The target is an ENT domain-containing protein from Acinetobacter, and the binder is an antibody Fv.

Target sequence: MNVQDSQAQYILNRFKNDTWQEKQAVVETLYILGHLTNAEHTKLTQESMHIKDQVCQQEEAELFGEVYA

Starting design: VH: EVQLVESGGGLVQPGGSLRLSCAASGFTFSDFDMNWVRQAPGKGLEWVGEINRKSSGGTTHYAESVKGRFTISRDDSKNSLYLQMNSLKTEDTAVYYCAREDNPRERRLGEDPSKAPWGQGTTVTVSS VL: DIVMTQTPLSLSVTPGQPASISCKSSQSLMQYFGFYKLNWVLQKPGQSPQRLIYEASNRASGVPDRFSGSGSGTDFTLKISRVEAEDVGVYYCMQYNSNITFGQGTKLEIK

Backbone model:
Amino acid sequence: MNVQDSQAQYILNRFKNDTWQEKQAVVETLYILGHLTNAEHTKLTQESMHIKDQVCQQEEAELFGEVYA
Amino acid sequence: EVQLVESGGGLVQPGGSLRLSCAASGFTFSDFDMNWVRQAPGKGLEWVGEINRKSSGGTTHYAESVKGRFTISRDDSKNSLYLQMNSLKTEDTAVYYCAREDNPRERRLGEDPSKAPWGQGTTVTVSS
Amino acid sequence: DIVMTQTPLSLSVTPGQPASISCKSSQSLMQYFGFYKLNWVLQKPGQSPQRLIYEASNRASGVPDRFSGSGSGTDFTLKISRVEAEDVGVYYCMQYNSNITFGQGTKLEIK
């Protein structure tokens, strides 16, 4: 996602390949510091939660496969 | 002391235009996102729109009921917020308030949210 | 847009008695560090609105401790432990997740 504050965008780009937990910690920190609008924080948080859901589904699939193998 | 003072209200005919101003003092205006909120006679509060601070791109967002007719702008050198209202309708009749938008930055800056975060309002009447 | 529904819409209370106002959102409100993006605003008769509670449960400076906010997810409550005459007015909940929306308001009167 693109954000308007250039410092925030730079920092988010440096963490774009990190885990959803690390990305969300950065998002929360940028918001508290005033570098994200309320809408930007909400959208980035929704994106992190979507990634979290995908990771949880993958982990369940791997565990289910191990149980039956 | 934090103050927001709205002005520019008045009587206008349907289809007319009016420009509202909001003068800010007592805080660093350029650090804050700003809102317009209105209240029709005897009704509740209705958000009109916002303008983000310039460090966040100065982006504007509007309620659907005013989109395309109203324009929010700001002049940080004059500590002023503006609302340009075009194609006015009778349902736009209201008291218009300007207010600082909530954000956790207020807590970091030590700002007091209960101290004059809203202006006194300016009245717009749209009637034939 | 997130719809905010307040109940009751009007409340008549004997001085010294408690009051409780409910605010329900059409979808879960966003959090940051465990704080919800929800405020309570009071508009006293003839006055501009003023912030009472922010982040669902934090009192604004100068707000008496008889006011408290609580809730999570979609269900939020404002409580006044002992209503006083100066508490009359209209109470609004509002969310600021993206675009701002207000509840319909709850008018508090003294019986």

The site is largely helical, spanning target E28 to Q46 and including a loop around G34, L36 and T37. Binder residues are marked VH or VL, and numbering is sequential along each chain. All structures and binding effects here are computed rather than measured, and may be mistaken. Each candidate is built on the baseline, the best design so far, and compared with it.

## Candidate 1

Our model estimates that VL F33H with VL Y96P diminishes binding. In the baseline, VL F33 lies against target E28 and I32, while VL Y96 grazes target Y31 and N38. The variant cannot be placed reliably. Histidine may be too polar for that patch, or proline may distort CDR-L3.

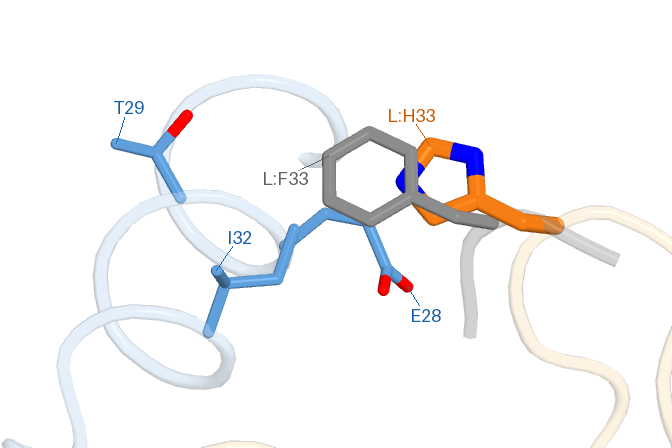
VL F33H near target E28, T29 and I32, with the old side chain gray, the new one orange and target residues blue. The close-ups each come from a single predicted structure, whose polar contacts are dashed; the description keeps to bonds found in a majority of the models.

## Candidate 2

The VH D33Y, VH P104F variant loses much of its predicted affinity. VH P104, in CDR-H3, normally rests on target Y31 and I32, and VH D33 just reaches target T37. No dependable binding geometry emerges, perhaps because there is too little room for the new aromatic rings.

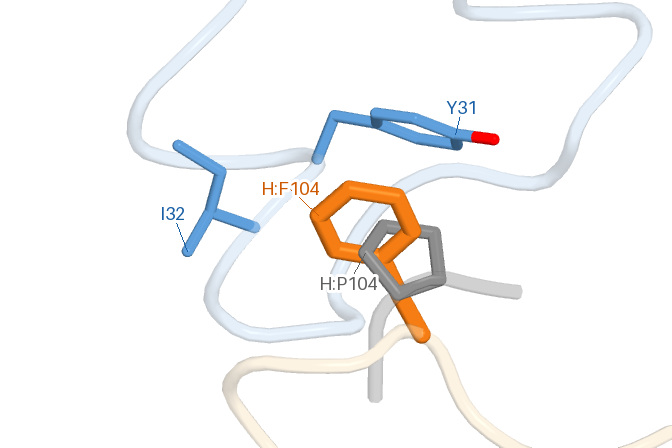
VH P104F beside target Y31 and I32.

## Candidate 3

One would expect the VH R108L, VL N97Q variant to bind about as tightly as the baseline. Leucine still meets target L33 but cannot hydrogen-bond to its backbone. VL Q97 keeps the backbone hydrogen bond to target T42 and adds packing there. Gains and losses may cancel, and the starting design remains the baseline.

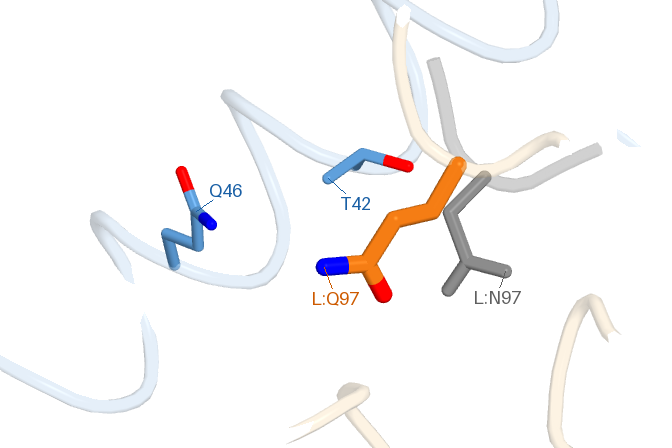
VL N97Q with target T42 and Q46.

## Candidate 4

Prediction: VH R53F with VL Y96G weakens binding. Phenylalanine cannot supply the hydrogen bond from VH R53 to the backbone of target G34, and glycine removes a ring near target Y31 and N38. Either loss could matter, but the variant's placement is too uncertain to tell.

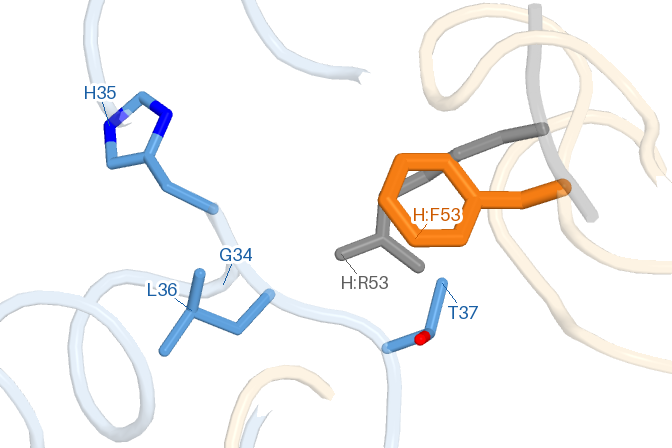
VH R53F beside target G34, H35, L36 and T37.

## Candidate 5

VH R105S with VL Y96W is predicted to enhance affinity. The serine contacts target I32 where arginine lay on G34, and tryptophan makes fuller contact with target N38 than tyrosine did. VL Y32 also shifts from target Y31 and I32 to Q24 and M49. Neither change can be credited alone, and both enter the baseline.

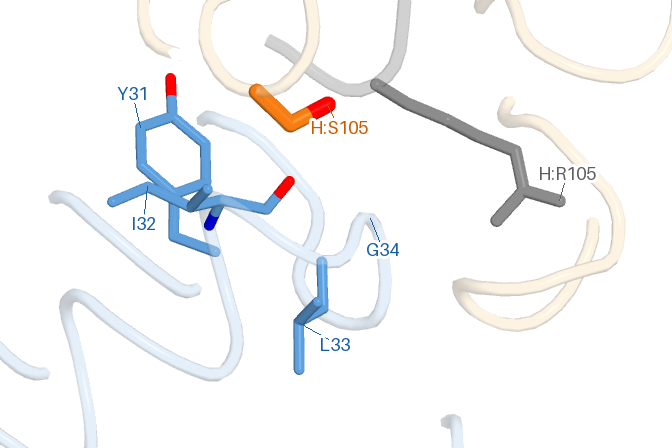
VH R105S with target Y31, I32, L33 and G34.

## Candidate 6

Flagging VH R53T with VH S56N: predicted to be far looser than the baseline. In CDR-H2 of the current baseline, VH S56 sits against target H35, L36 and T37, while VH R53 only skims G34. The variant has no reliable placement. Asparagine may crowd the target loop.

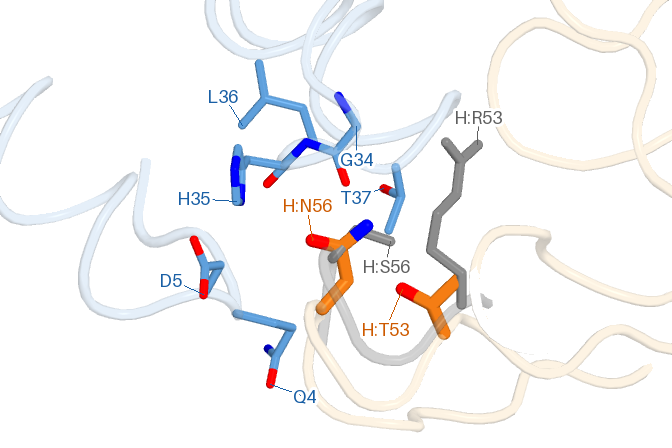
VH S56N and VH R53T laid onto the baseline pose, with target Q4, D5 and G34 to T37.

## Candidate 7

Our model estimates that VH E101Q with VL S98I boosts binding. Glutamine gives up a hydrogen bond to target N38. Isoleucine, however, packs against target T42 and K43, where serine only brushed A39, and its added nonpolar surface plausibly outweighs the lost bond. Both changes carry forward.

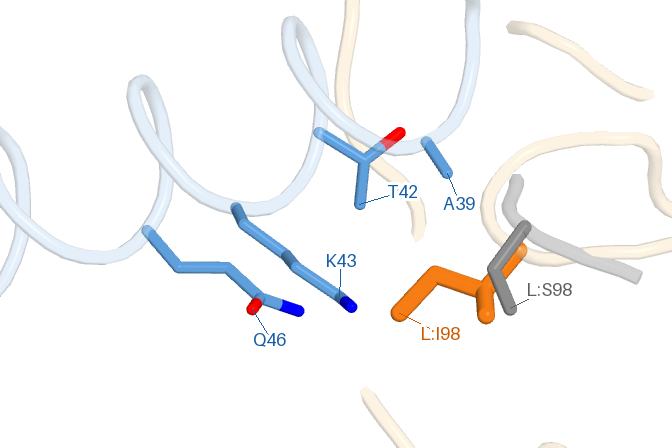
VL S98I with target A39, T42, K43 and Q46.

## Candidate 8

The VL M30V, VL W96Y variant gains predicted affinity. Valine keeps target T42 and T45 but loses Q46, and the restored tyrosine eases away from target N38. VH N103 gains a hydrogen bond to that same asparagine, possibly because the smaller ring leaves room. This variant becomes the baseline.

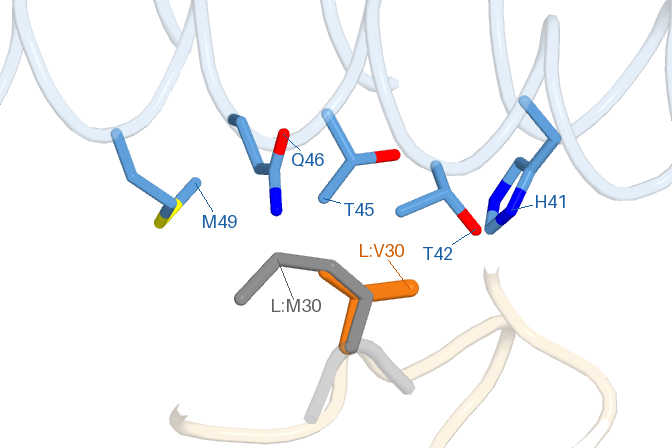
VL M30V with target H41, T42, T45, Q46 and M49.

## Candidate 9

One would expect the VH Q101K, VL N97D variant to bind much more weakly. In the baseline, VH Q101 borders target N38, and VL N97 holds target T42 through packing and a backbone hydrogen bond. The new charges may be costly to bury beside these neutral residues, though no trustworthy pose is available to check.

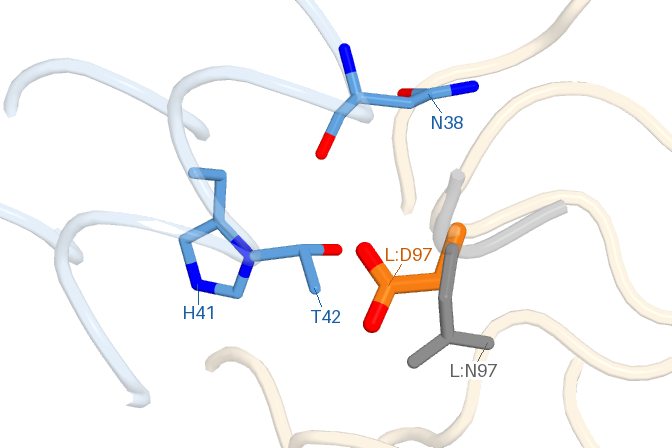
VL N97D laid onto the baseline pose, with target N38, H41 and T42.

## Candidate 10

Prediction: VH S105D with VL N97S weakens binding. Aspartate settles against target G34, while VL S97 retains target T42 and adds a backbone hydrogen bond with A39. These local contacts do not explain the decline. Elsewhere, VL I98 loses target K43 and VL F33 loses its hydrogen bond to target E28.

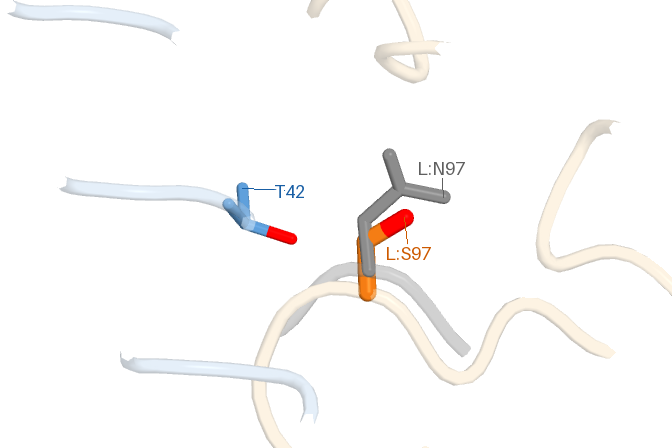
VL N97S beside target T42.

## Candidate 11

VH R53V with VH N103W is predicted to reduce affinity sharply. In the baseline, VH R53 hydrogen-bonds to the backbone of target G34 and L36, and VH N103 to target N38 and the L36 backbone. Hydrophobic replacements probably dismantle this polar network, although the modelled complex is too uncertain to show it.

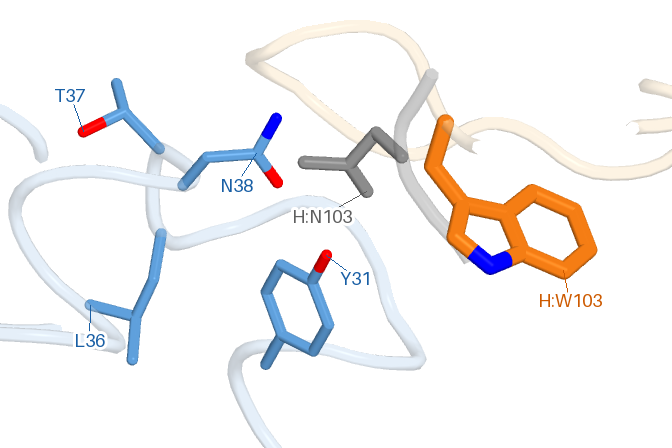
VH N103W with target Y31, L36, T37 and N38.

## Candidate 12

Flagging VH G57N with VL K37G: expected to be looser than the baseline. VL K37 lies against target Y31 and H41 and hydrogen-bonds to H41, T42 and the N38 backbone. Glycine keeps none of this. VH N57 adds hydrogen bonds to target Q4, apparently too little compensation.

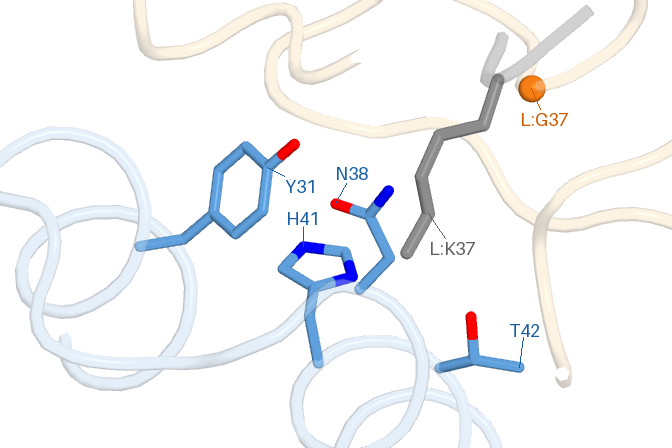
VL K37G with target Y31, N38, H41 and T42.

## Candidate 13

Our model estimates that VH N52F with VL Y96L greatly diminishes binding. VH N52 normally fits against target T37, and VL Y96 lightly touches target N38. The variant finds no convincing pose. Phenylalanine may be too bulky, or leucine a poor substitute for the flat ring.

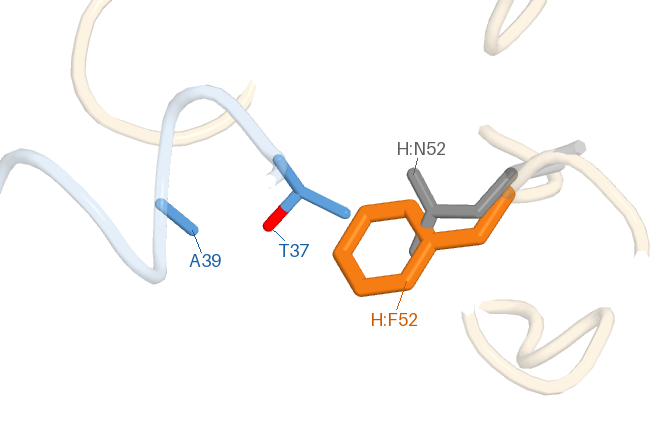
VH N52F laid onto the baseline pose, with target T37 and A39.

## Candidate 14

The VH D102K, VL Y32E variant suffers a large loss of predicted affinity. The charge reversal comes with loss of the backbone hydrogen bond from VH D102 to target N38, and VH N103 loses its bond there too. VL E32 trades packing with target Y31 for contact with target E28, where like charges probably repel.

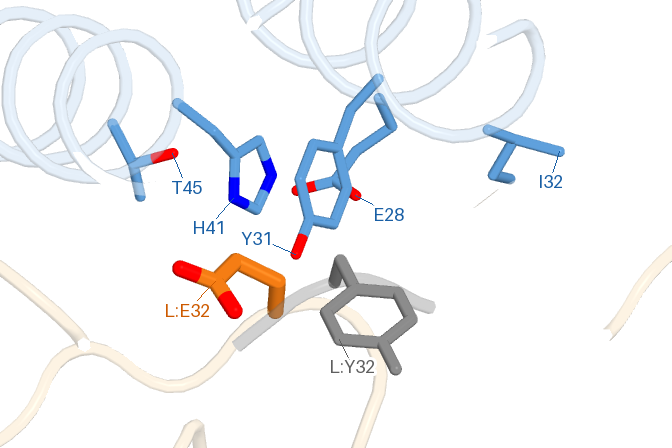
VL Y32E with target E28, Y31, I32, H41 and T45.

## Candidate 15

One would expect the VH N103H, VL V30N variant to bind about as tightly as the baseline. Histidine keeps the hydrogen bond to the target L36 backbone and exchanges the N38 bond for packing against Y31. VL N30 lets go of target T42 and T45. New packing around target N38 may compensate. Neither change is kept.

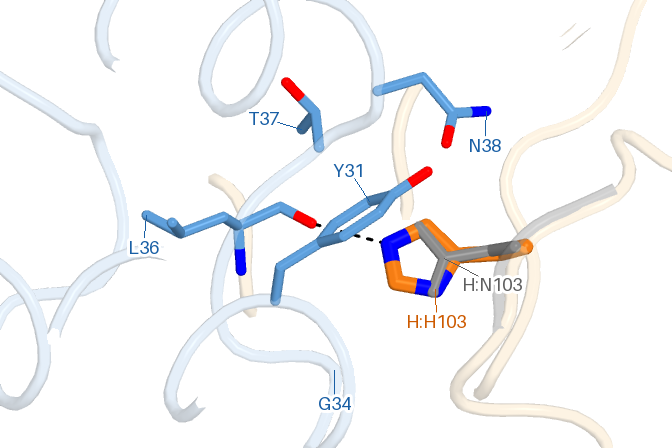
VH N103H with target Y31, G34, L36, T37 and N38.

## Candidate 16

Prediction: VH S56K with VL F33L greatly weakens binding. Lysine presses against target L36 and T37, and VH N52 loses its T37 contact, perhaps displaced. Leucine retains target I32 but loses both the packing and the backbone hydrogen bond that phenylalanine made with target E28.

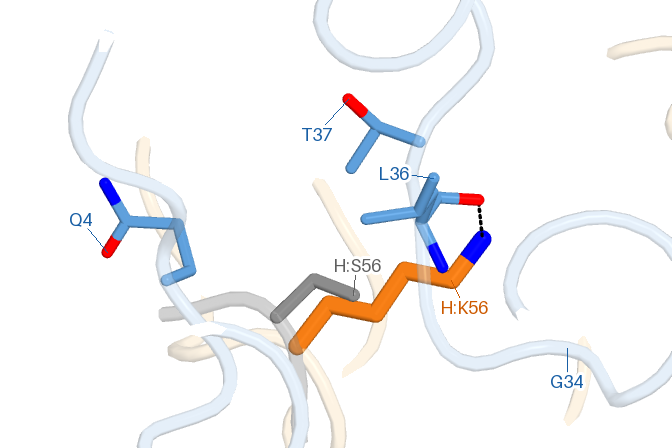
VH S56K with target Q4, G34, L36 and T37.

## Summary

The best design is candidate 8, which carries VH E101Q, VH R105S, VL M30V and VL S98I. It is predicted to bind far better than the start, with moderate confidence in the modelled interface.

Final design: VH: EVQLVESGGGLVQPGGSLRLSCAASGFTFSDFDMNWVRQAPGKGLEWVGEINRKSSGGTTHYAESVKGRFTISRDDSKNSLYLQMNSLKTEDTAVYYCARQDNPSERRLGEDPSKAPWGQGTTVTVSS VL: DIVMTQTPLSLSVTPGQPASISCKSSQSLVQYFGFYKLNWVLQKPGQSPQRLIYEASNRASGVPDRFSGSGSGTDFTLKISRVEAEDVGVYYCMQYNINITFGQGTKLEIK

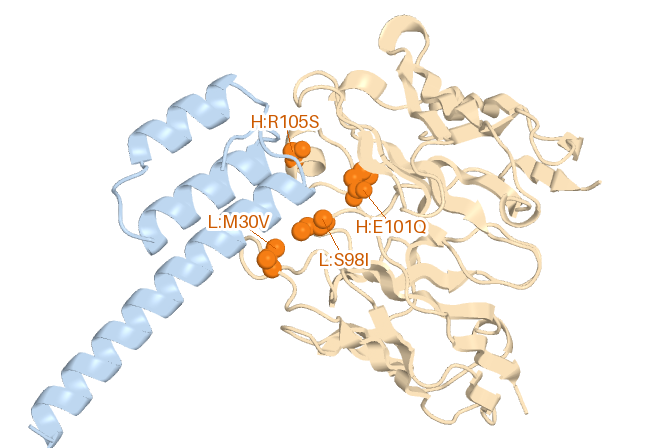
The final complex, with the target pale blue, the binder pale orange and side chains that differ from the start as orange spheres.

Because changes come in pairs, preferences at single positions are inferences. Along target G34 to N38, the predictions favor polar partners: VH R53 donating hydrogen bonds to the loop backbone, VH D102 meeting N38 through its own backbone, and asparagine or histidine at VH 103. Compact residues suit VH 52, 56 and 104, and neutral polar ones VH 101 and 105.

On the helices, the predictions favor aromatic VL Y32 and VL F33 over target E28, Y31 and I32, and VL K37 bridging target Y31, N38, H41 and T42. Around target T42 they favor isoleucine at VL 98 and a neutral amide at VL 97, while VL 30 appears more tolerant. VL 96 fares best as tyrosine or tryptophan.

They disfavor bulky residues crowding the target loop, lysine at VH 101 or 102, acids at VL 32 or 97, and any loss of the hydrogen-bonding side chains of VH R53 and VL K37.